Target, heavy metal-binding protein HIP from oysters (Ostreidae), possibly a single domain of it: MSKDLPANVATPHHVLIFDAVRTNIGNAYHSSTGVFIAPETGVYVFIWSFMNGAGAYHSTQLMVNTAEWGIVHAHSSSASFMQSTGVVVVYVNKGNDVFVKTSDSSNGIVISNMYGKTMFAGWKLH

Starting binder, a 79-residue minibinder: GSFTMTFTLSQAKMLLQAIREAEDKKKEVDEKVDKLSKDDYKKVRKFIAKGFREMFGDNLTINFRVLSDGSLQVIIREN

Modelled complex:
């Protein structure tokens, strides 16, 4: 994300849109929806990184279609920001949707600025 | 602008295991070690750099730093 996600938008079950993700190959990431669509079947690495604003807590899930393959729990103190990174290695079929969403345990600001940016990256191992 | 992210030691081990499996190597990553070898960190950072260049193109400066707890910090700047 290239801008902060305010508290009233960063609610449970919200798909995070990572507009700082750019790829010239395959156009797999669809920035309008926040969805990576797998161009080939194979084993992929997916990485996502986000920063909680002060007092925020978020659980973010890496989804493949309707299945959760990874989760990161992050809870910032009232006085600090917290950068968190998730990594999964997962087998994905061509055409599967891969995205990051907030789960039931999510509240507060997700920051995207010079101090902390949101990022999503995914690539095929084999 | 610049972007910084940190992989925990556990995440770095997961990536190394995936790299070894892709290279058809059977050596398991030792979960008990408190950091990776210098060669193993080099493998992980090359893999990460390749992935980011595929996703974002070649106009990036990518720097790595191994932290005292074994975490791998990645610093990415668009040129």
């Amino acid at each position: 994300m290239s801008k902060d996600l305010p508290a009233n938008v960063a609610t449970p079950h919200h798909v995070l849109i990572f507009d700082a993700v750019r790829t010239n190959i395959g156009n797999a990431y669809h920035s309008s929806t926040g969805v990576f669509i797998a161009p080939e079947t194979g084993v992929y690495v997916f990485i996502w990184s986000f920063m909680n604003g002060a007092g925020a807590y978020h659980s973010t899930q890496l989804m493949v279609n309707t299945a959760e393959w990874g989760i990161v729990h992050a809870h910032s103190s009232s006085a600090s920001f917290m950068q968190s990174t998730g990594v999964v290695v997962v087998y994905v079929n061509k055409g599967n949707d891969v995205f990051v969403k907030t789960s039931d345990s999510s509240n507060g600001i997700v920051i995207s600025n010079m101090y902390g940016k949101t990022m999503f990256a995914g690539w095929k191992l084999h | 602008g610049s972007f910084t992210m940190t992989f925990t030691l556990s995440q770095a081990k997961m990536l190394l295991q995936a790299i070894r499996e892709a290279e058809d190597k059977k050596k398991e990553v030792d979960e008990k070690v408190d950091k990776l070898s210098k060669d193993d960190y080099k493998k992980v950072r090359k893999f990460i750099a390749k992935g980011f260049r595929e996703m974002f193109g070649d106009n990036l400066t990518i720097n790595f730093r191994v932290l005292s707890d074994g975490s791998l910090q990645v610093i990415i700047r668009e040129n």

All structures and binding outcomes here are computed predictions, and none has been measured.

## Trial 1

The starting design, the first parent, receives p.Met5Phe, p.Phe7Tyr and p.Phe56Leu. In the binder's first strand, Met5 rests on target Ile47, Ser49 and Met119, and Phe7 on target Ile47, Thr85 and Val87. Phe56, in the second helix, touches target Val21, Arg22 and Met119.

The variant is expected to bind much more weakly than the parent, which is retained. No reliable pose emerges. Reshaping three hydrophobic contacts at once may spoil the fit.

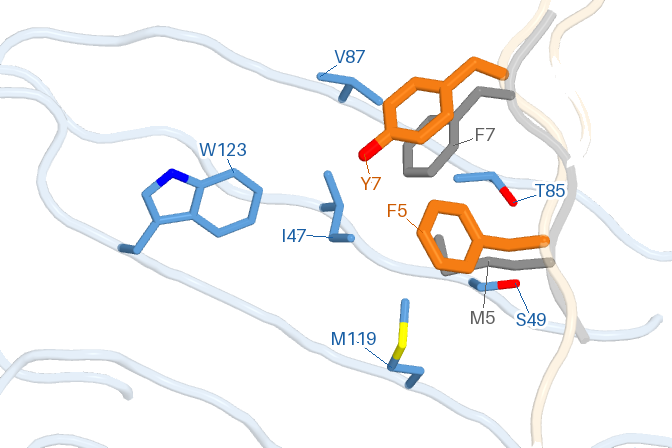
Substitutions p.Met5Phe and p.Phe7Tyr near target Ile47, Thr85, Val87 and Met119, with old side chains gray, new ones orange and target residues blue. Each close-up shows one of several predicted models, with close polar atoms joined by dashes; the text counts only contacts that most of the models share.

## Trial 2

The substitutions are p.Ser2Ala, p.Ala18Val and p.Met55Glu. Binder Ser2 has no steady partner, Ala18 in the first helix touches target Val89, and Met55 touches target Ala121.

Predicted annotation: affinity-neutral, so the parent stays. Val18 keeps its partner, while Glu55 meets target Thr23 and Ile25 and hydrogen-bonds to the Asn24 backbone. Binder Phe52 gains target Trp123, but Leu15 and Ala22 lose their contacts. Gains and losses may cancel.

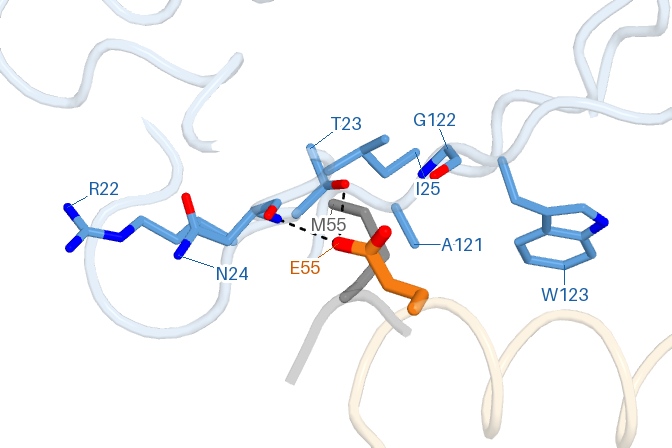
Substitution p.Met55Glu with target Thr23, Asn24, Ile25 and Ala121.

## Trial 3

This trial combines p.Phe3Tyr, p.Phe7Gln, p.Ala18Gly and p.Glu54Asp. Binder Phe3 lies against target Lys117 and Met119, Phe7 against Ile47, Thr85 and Val87, and Ala18 against Val89. Glu54 grazes target Ile25 and Trp123.

The variant's affinity is estimated to be far below the parent's, and it is dropped. Its placement is uncertain. Glutamine may suit the largely nonpolar patch poorly, and glycine may weaken the first helix.

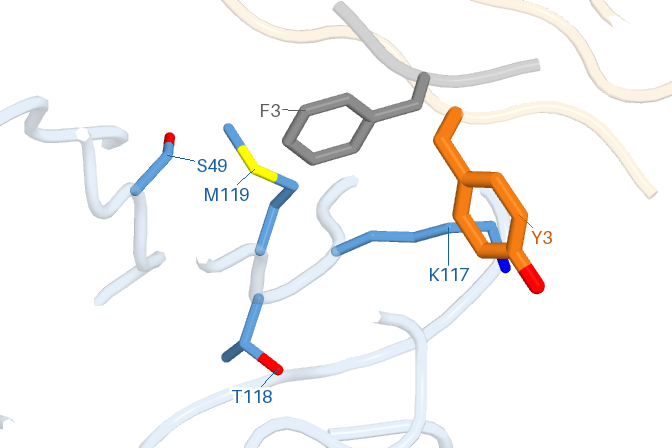
Substitution p.Phe3Tyr near target Lys117 and Met119, with the variant laid onto the parent's pose.

## Trial 4

The binder takes p.Phe3Lys, p.Thr4Val, p.Ala22Leu and p.Met55Lys. Its Phe3 contacts target Lys117 and Met119, Thr4 brushes Gln83, Ala22 touches His126, and Met55 touches Ala121.

As far as predicted binding goes, the set is detrimental and is discarded. The model finds no dependable arrangement. One possible cause is binder Lys3, which would bring positive charge near target Lys117.

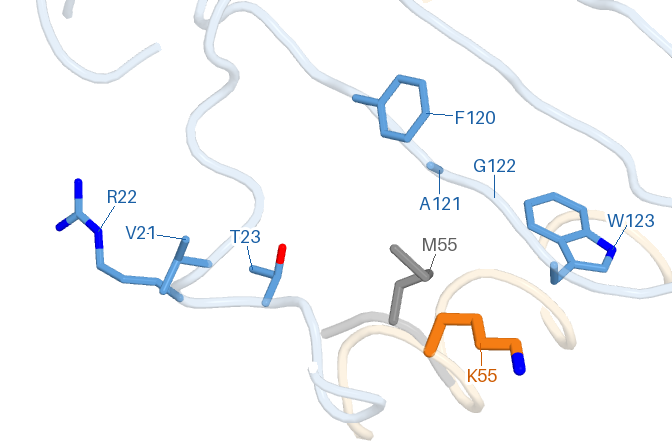
Substitution p.Met55Lys with target Val21, Arg22, Ala121 and Trp123.

## Trial 5

The binder is altered by p.Phe3Leu, p.Met5Phe, p.Ala18Asn and p.Ile48Arg. Its Phe3 and Met5 share target Met119 and neighboring residues, Ala18 meets target Val89, and Ile48 only skims target Trp123.

Its modelled grip is thereby greatly loosened, and the parent stands. With no trustworthy pose, explanations are tentative. Both variants carrying Phe5 fare badly, so a rigid ring may fit less well there than flexible methionine. Asn18 also adds polarity opposite a valine.

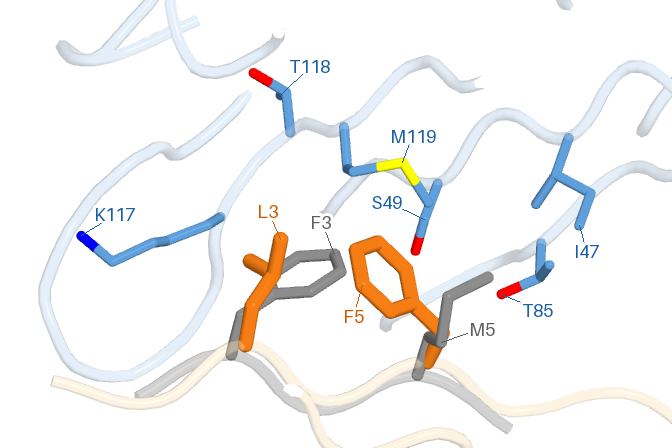
Substitutions p.Met5Phe and p.Phe3Leu near target Ile47, Ser49, Lys117 and Met119, overlaid on the parent's pose.

## Trial 6

The substitutions are p.Leu15Phe, p.Ala22Gly, p.Phe52Glu and p.Met55Trp. Binder Leu15 sits on target Val45 and Val87, Ala22 on His126, Phe52 on Met119 and Ala121, and Met55 on Ala121.

According to the prediction, the variant binds far worse than the parent and is set aside. It has no well-defined pose. Putting a carboxylate on a hydrophobic surface at binder position 52 is probably costly, though the other changes may contribute.

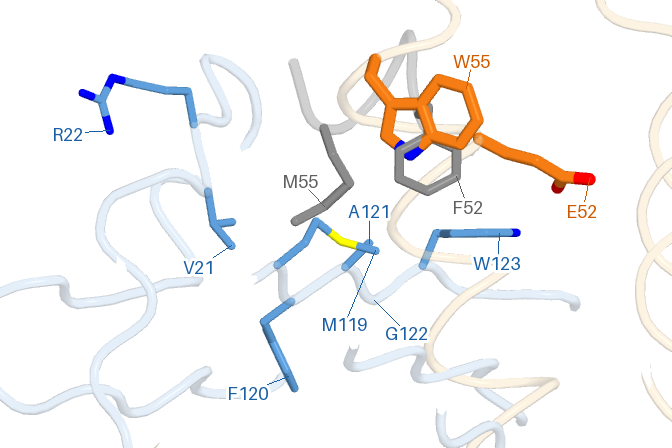
Substitutions p.Met55Trp and p.Phe52Glu near target Met119, Ala121 and Trp123, overlaid on the parent's pose.

## Trial 7

This trial introduces p.Ser2Glu, p.Glu21Met, p.Asp34Thr and p.Ile48Leu. Of the binder residues replaced, only Ile48, in the second helix, reaches the target, lightly touching Trp123.

The variant is predicted to bind more strongly than the parent, and it becomes the new parent with all four substitutions. Leu48 now lies firmly against target Trp123, while the other three still lack steady contacts. Leucine branches farther from the backbone than isoleucine and may reach the indole ring better, although this trial does not isolate it.

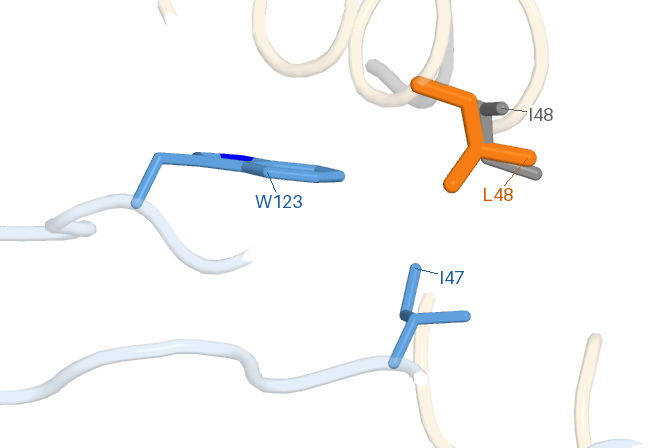
Substitution p.Ile48Leu with target Ile47 and Trp123.

## Trial 8

The parent receives p.Phe3Ile, p.Phe47Tyr and p.Arg65Glu. Binder Phe3 touches target Lys117 and Met119, Phe47 covers target Val45, Trp123 and Leu125, and Arg65 has no steady partner.

Predicted annotation: affinity-neutral, and nothing is carried forward. Ile3 keeps only target Met119 and Tyr47 only Leu125. Meanwhile, binder Met5 gains target Ser49 and Thr85, and Ala22 gains Leu125. Neither phenylalanine seems essential, perhaps because nearby packing compensates.

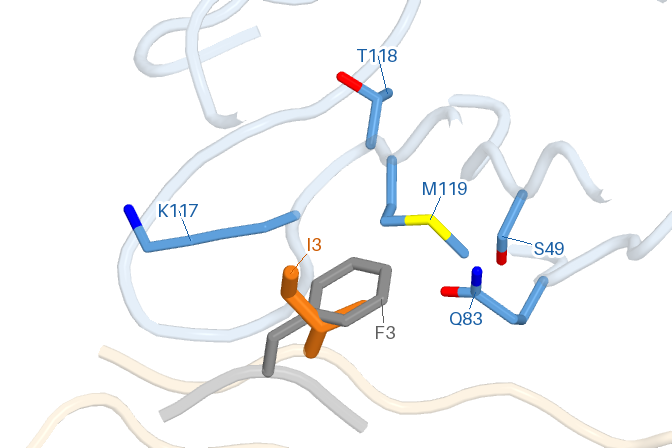
Substitution p.Phe3Ile with target Ser49, Lys117 and Met119.

## Trial 9

The substitutions are p.Gln11Glu, p.Glu54Arg, p.Leu60Asn and p.Glu78Arg. Binder Gln11 hydrogen-bonds to the target Thr85 backbone and rests on Val87. Glu54 grazes target Ile25, Leu60 has no steady partner, and Glu78, in the third strand, forms a salt bridge with target Arg22.

The estimated affinity is lower than that of the parent, which remains. Glu11 keeps target Val87 but loses the hydrogen bond, plausibly because a carboxylate cannot donate one. Arg78 loses contact, as might be expected opposite another arginine. Arg54 merely brushes target Asn24.

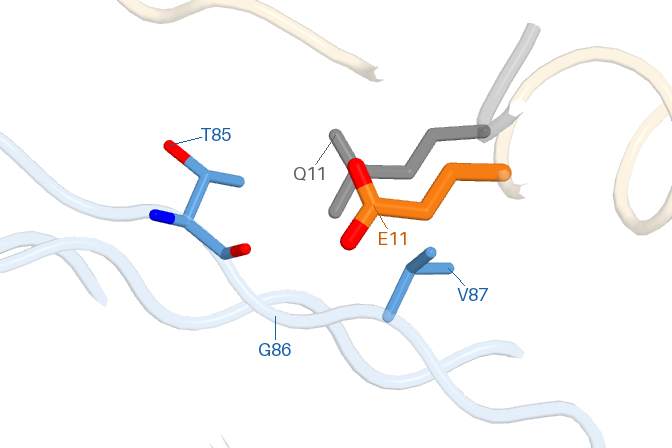
Substitution p.Gln11Glu with target Thr85, Gly86 and Val87.

## Trial 10

This trial combines p.Glu2Leu, p.Phe7Trp, p.Phe52Leu and p.Phe56His. Binder Glu2 has no steady contact, Phe7 covers target Ile47, Thr85 and Val87, and Phe52 and Phe56 both press on target Met119.

For predicted binding, the combination is detrimental and is not kept. Trp7 retains its partners, and Leu2 skims target Met114 to Lys117. His56 touches target Val21 and Met119 and hydrogen-bonds to the Phe120 backbone. Leu52, however, only grazes target Ile47, Met119 and Ala121, and this thinner packing may outweigh the added bond.

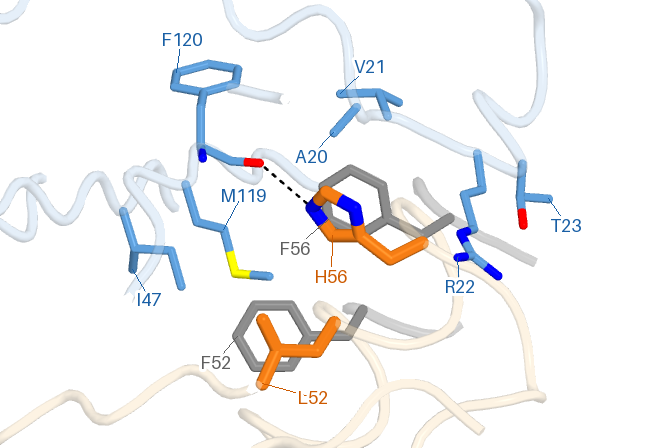
Substitutions p.Phe56His and p.Phe52Leu with target Val21, Ile47, Met119 and Phe120.

## Trial 11

The binder is altered by p.Phe52Arg, p.Phe56His and p.Leu60Asp. Both phenylalanines lie on target Met119, while Leu60, in the second strand, makes no steady target contact.

Its hold on the target is predicted to loosen sharply, so the parent stays. No credible pose is found. Every replacement of binder Phe52 has accompanied a decline, suggesting a need for a large nonpolar ring. Asp60 might also disturb the binder's fold.

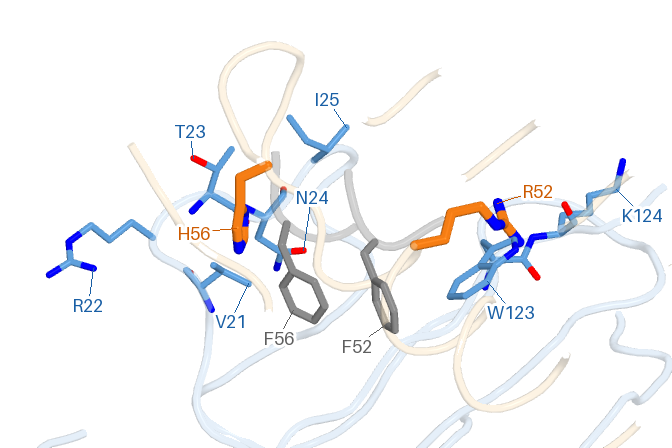
Substitutions p.Phe56His and p.Phe52Arg with target Val21, Arg22 and Trp123, overlaid on the parent's pose.

## Trial 12

The substitutions are p.Phe47His, p.Ile76Leu and p.Glu78Gln. Binder Phe47 contacts target Val45, Trp123 and Leu125, Ile76 has no steady partner, and Glu78 pairs with the charge of target Arg22.

According to the prediction, the variant binds better than the parent, which it replaces. His47 only brushes target Trp123 and Leu125, Gln78 rests against Arg22 without a salt bridge, and Leu76 has no steady contact. Binder Phe52 gains target Ile47, possibly a sign of better seating, but the contacts do not clearly explain the gain.

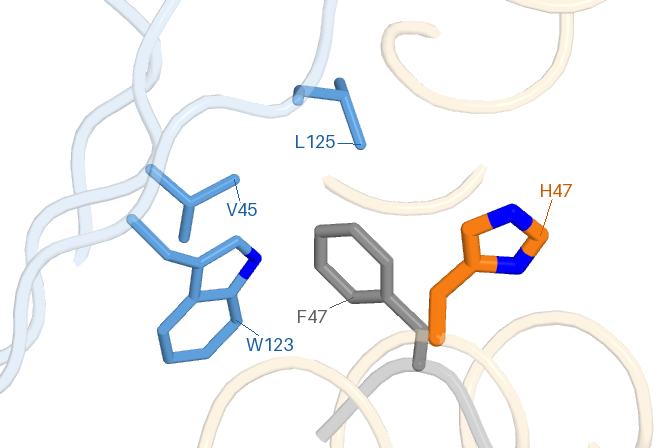
Substitution p.Phe47His with target Val45, Trp123 and Leu125.

## Trial 13

The parent takes p.Phe3Pro, p.Ala22Leu and p.Glu54Asn. Binder Phe3 touches target Ser49, Lys117 and Met119, Ala22 touches Leu125 and His126, and Glu54 skims Ile25, Trp123 and Lys124.

The variant is predicted to show much weaker binding than the parent and is dropped. Pro3 keeps target Lys117 and Met119, Leu22 keeps both partners, and Asn54 has no steady contact. These small changes hardly explain the decline. Proline may distort the binder's first strand, or Leu22 may be too bulky.

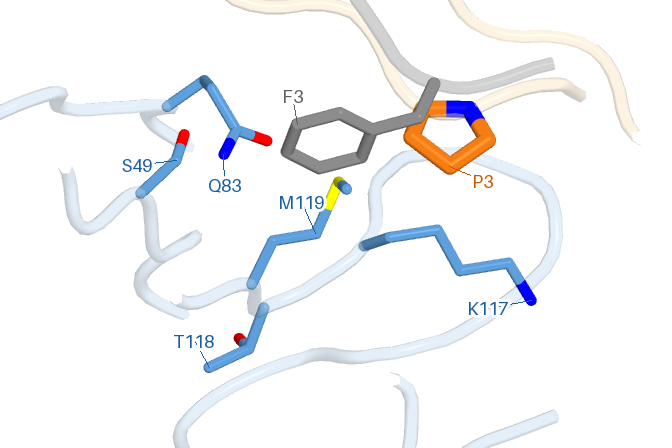
Substitution p.Phe3Pro with target Ser49, Lys117 and Met119.

## Trial 14

This trial introduces p.Gln11Arg, p.Ile19Phe and p.Leu48Ile. Binder Gln11 bonds to the target Thr85 backbone and touches Val87, Ile19 grazes target Leu125, and Leu48 lies on target Trp123.

Predicted annotation: affinity-reducing, leaving the parent in place. Arg11 preserves both interactions and Phe19 settles onto target Leu125, but Ile48 retreats to a light touch on Trp123. Binder Met14, Leu15 and Phe52 lose target Val88, Val45 and Trp123, respectively. The reversal of Trial 7's contact supports a preference for Leu48.

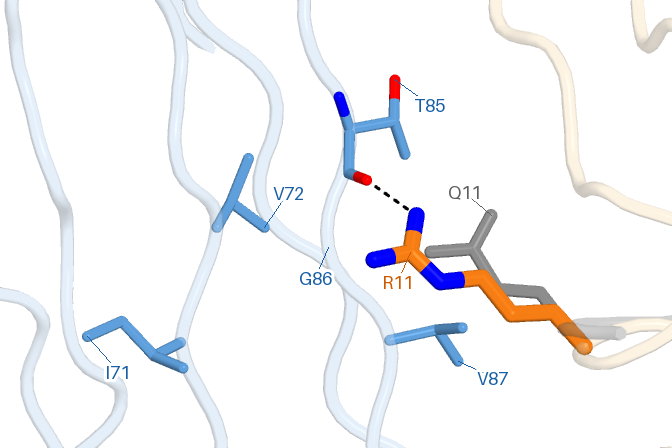
Substitution p.Gln11Arg with target Thr85, Gly86 and Val87.

## Trial 15

The substitutions are p.Gly1Ser, p.Leu48Ala and p.Gln78Glu. Binder Gly1 has no steady partner, Leu48 contacts target Trp123, and Gln78 contacts target Arg22.

The variant's affinity is estimated to be lower than the parent's, and it is discarded. Glu78 restores the salt bridge to target Arg22, but Ala48 scarcely reaches Trp123, and Ser1 has no steady contact. The charge pair apparently cannot offset the lost hydrophobic packing.

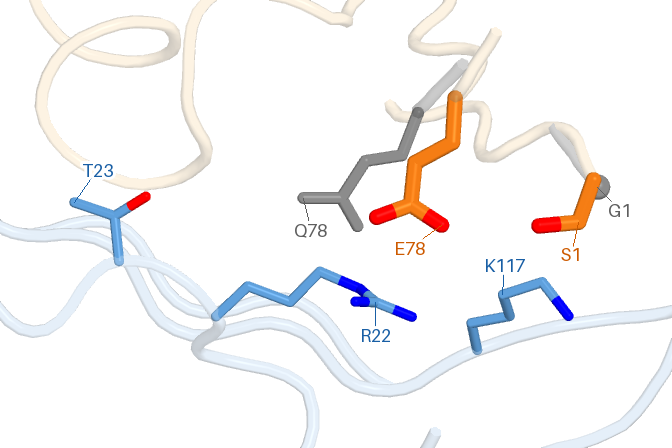
Substitutions p.Gln78Glu and p.Gly1Ser with target Arg22, Thr23 and Lys117.

## Trial 16

The parent receives p.Gln11Val, p.Ile19Val and p.Leu48Trp. Binder Gln11 engages the target Thr85 backbone and Val87, Ile19 brushes target Leu125, and Leu48 sits against target Trp123.

In terms of modelled binding, the set is highly detrimental, and the parent is kept. The pose is unresolved. Valine's side chain cannot hydrogen-bond, and tryptophan may overfill the space that leucine fits.

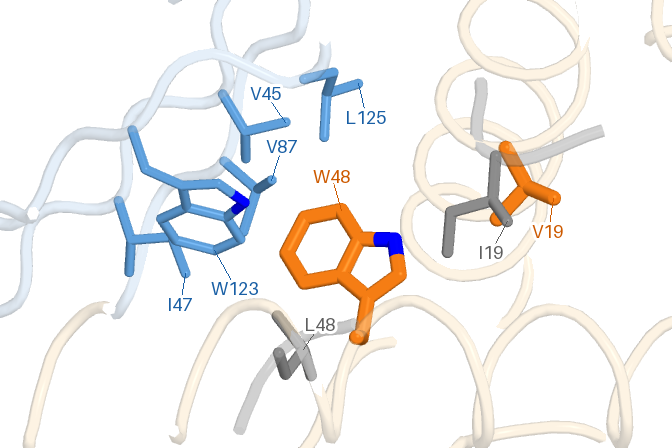
Substitutions p.Leu48Trp and p.Ile19Val with target Val45, Trp123 and Leu125.

## Trial 17

The binder is altered by p.Phe3Val, p.Glu31Gln and p.Asp40Glu. Its Phe3 lies on target Ser49, Lys117 and Met119, while Glu31 and Asp40 have no steady partners.

Its predicted grip is thereby tightened, and the variant becomes the parent. Val3 keeps target Lys117 and Met119, and the other two still lack steady contacts. Binder Met5 gains target Ser49, Met14 gains Val89, and His47 hydrogen-bonds to Trp123, although Leu15 loses Val45. Compact, strand-favoring valine may let the interface settle, but its effect is not isolated.

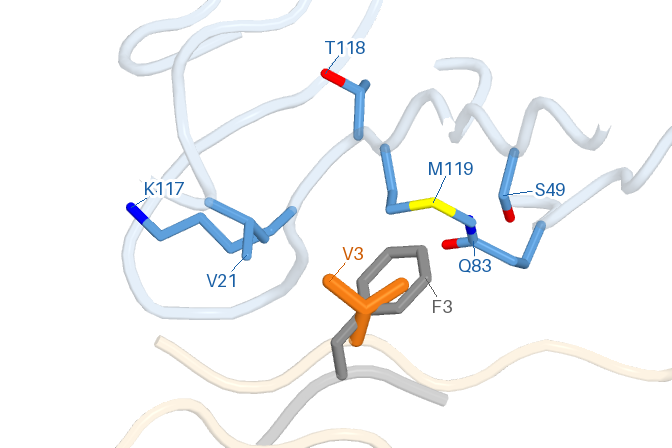
Substitution p.Phe3Val with target Ser49, Lys117 and Met119.

## Trial 18

The substitutions are p.Leu15Ala, p.Glu54Leu and p.Gln78Lys. Binder Leu15 rests on target Val87, and Glu54 grazes target Ile25 and Trp123. Gln78 touches target Val21 and Arg22 and hydrogen-bonds to the latter's backbone.

According to the prediction, the variant binds far worse than the parent, which is retained. The binder shifts: Ala15 only skims target Val89 and Leu125, Leu54 meets Asn24, and Lys78 and Val3 lose their contacts. A gap at binder position 15 and repulsion from target Arg22 could both contribute.

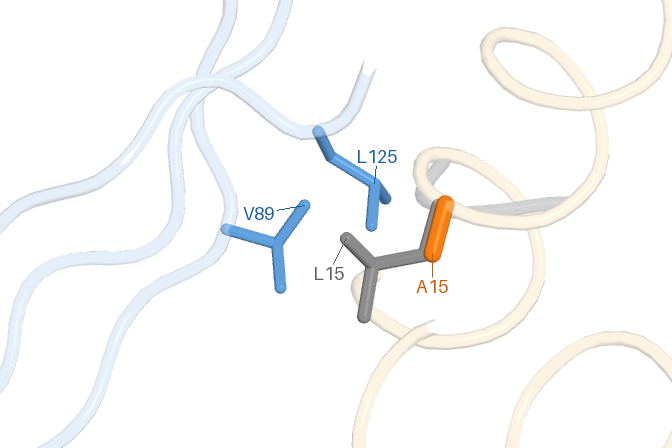
Substitution p.Leu15Ala with target Val89 and Leu125, with the parent laid onto the new pose.

## Final design

The best design comes from Trial 17 and also carries the substitutions of Trials 7 and 12. Its interface is confidently modelled, and it is predicted to bind far better than the starting design.

Final sequence: GEVTMTFTLSQAKMLLQAIRMAEDKKKEVDQKVTKLSKDEYKKVRKHLAKGFREMFGDNLTINFRVLSDGSLQVILRQN

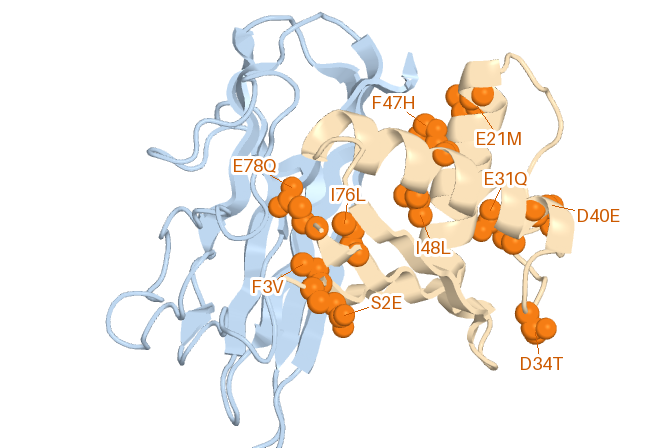
The final complex, with the target pale blue, the binder pale orange and side chains that differ from the start as orange spheres.

## What the predictions favor

The predictions favor hydrophobic coverage of the target's strands, with a few polar contacts. Because substitutions come in groups, each preference is an inference.

In the binder's first strand, they favor compact Val3 by target Lys117 and Met119, flexible Met5 over Ser49, Thr85 and Met119, and aromatic Phe7 over Ile47, Thr85 and Val87. In the first helix, Gln11 supplies a hydrogen bond to the target Thr85 backbone, and nonpolar Met14, Leu15 and Ala18 cover target Val87 and Val89. Small Ala22 meets target Leu125 and His126.

In the second helix, they favor Leu48 against target Trp123, with His47 hydrogen-bonding to it, and the rings of Phe52 and Phe56 on target Met119 and Ala121. Binder positions 47 and 55 tolerate some polarity. Neutral Gln78 suits target Arg22, where a salt bridge appears unnecessary.

They disfavor charge at binder position 52, positive charge at 78, proline or lysine at 3, and losing the hydrogen-bond donor at 11. Replacing Met5, Phe7, Leu15, Ala22, Phe56 or Leu48 also accompanies weaker predicted binding in every variant tried.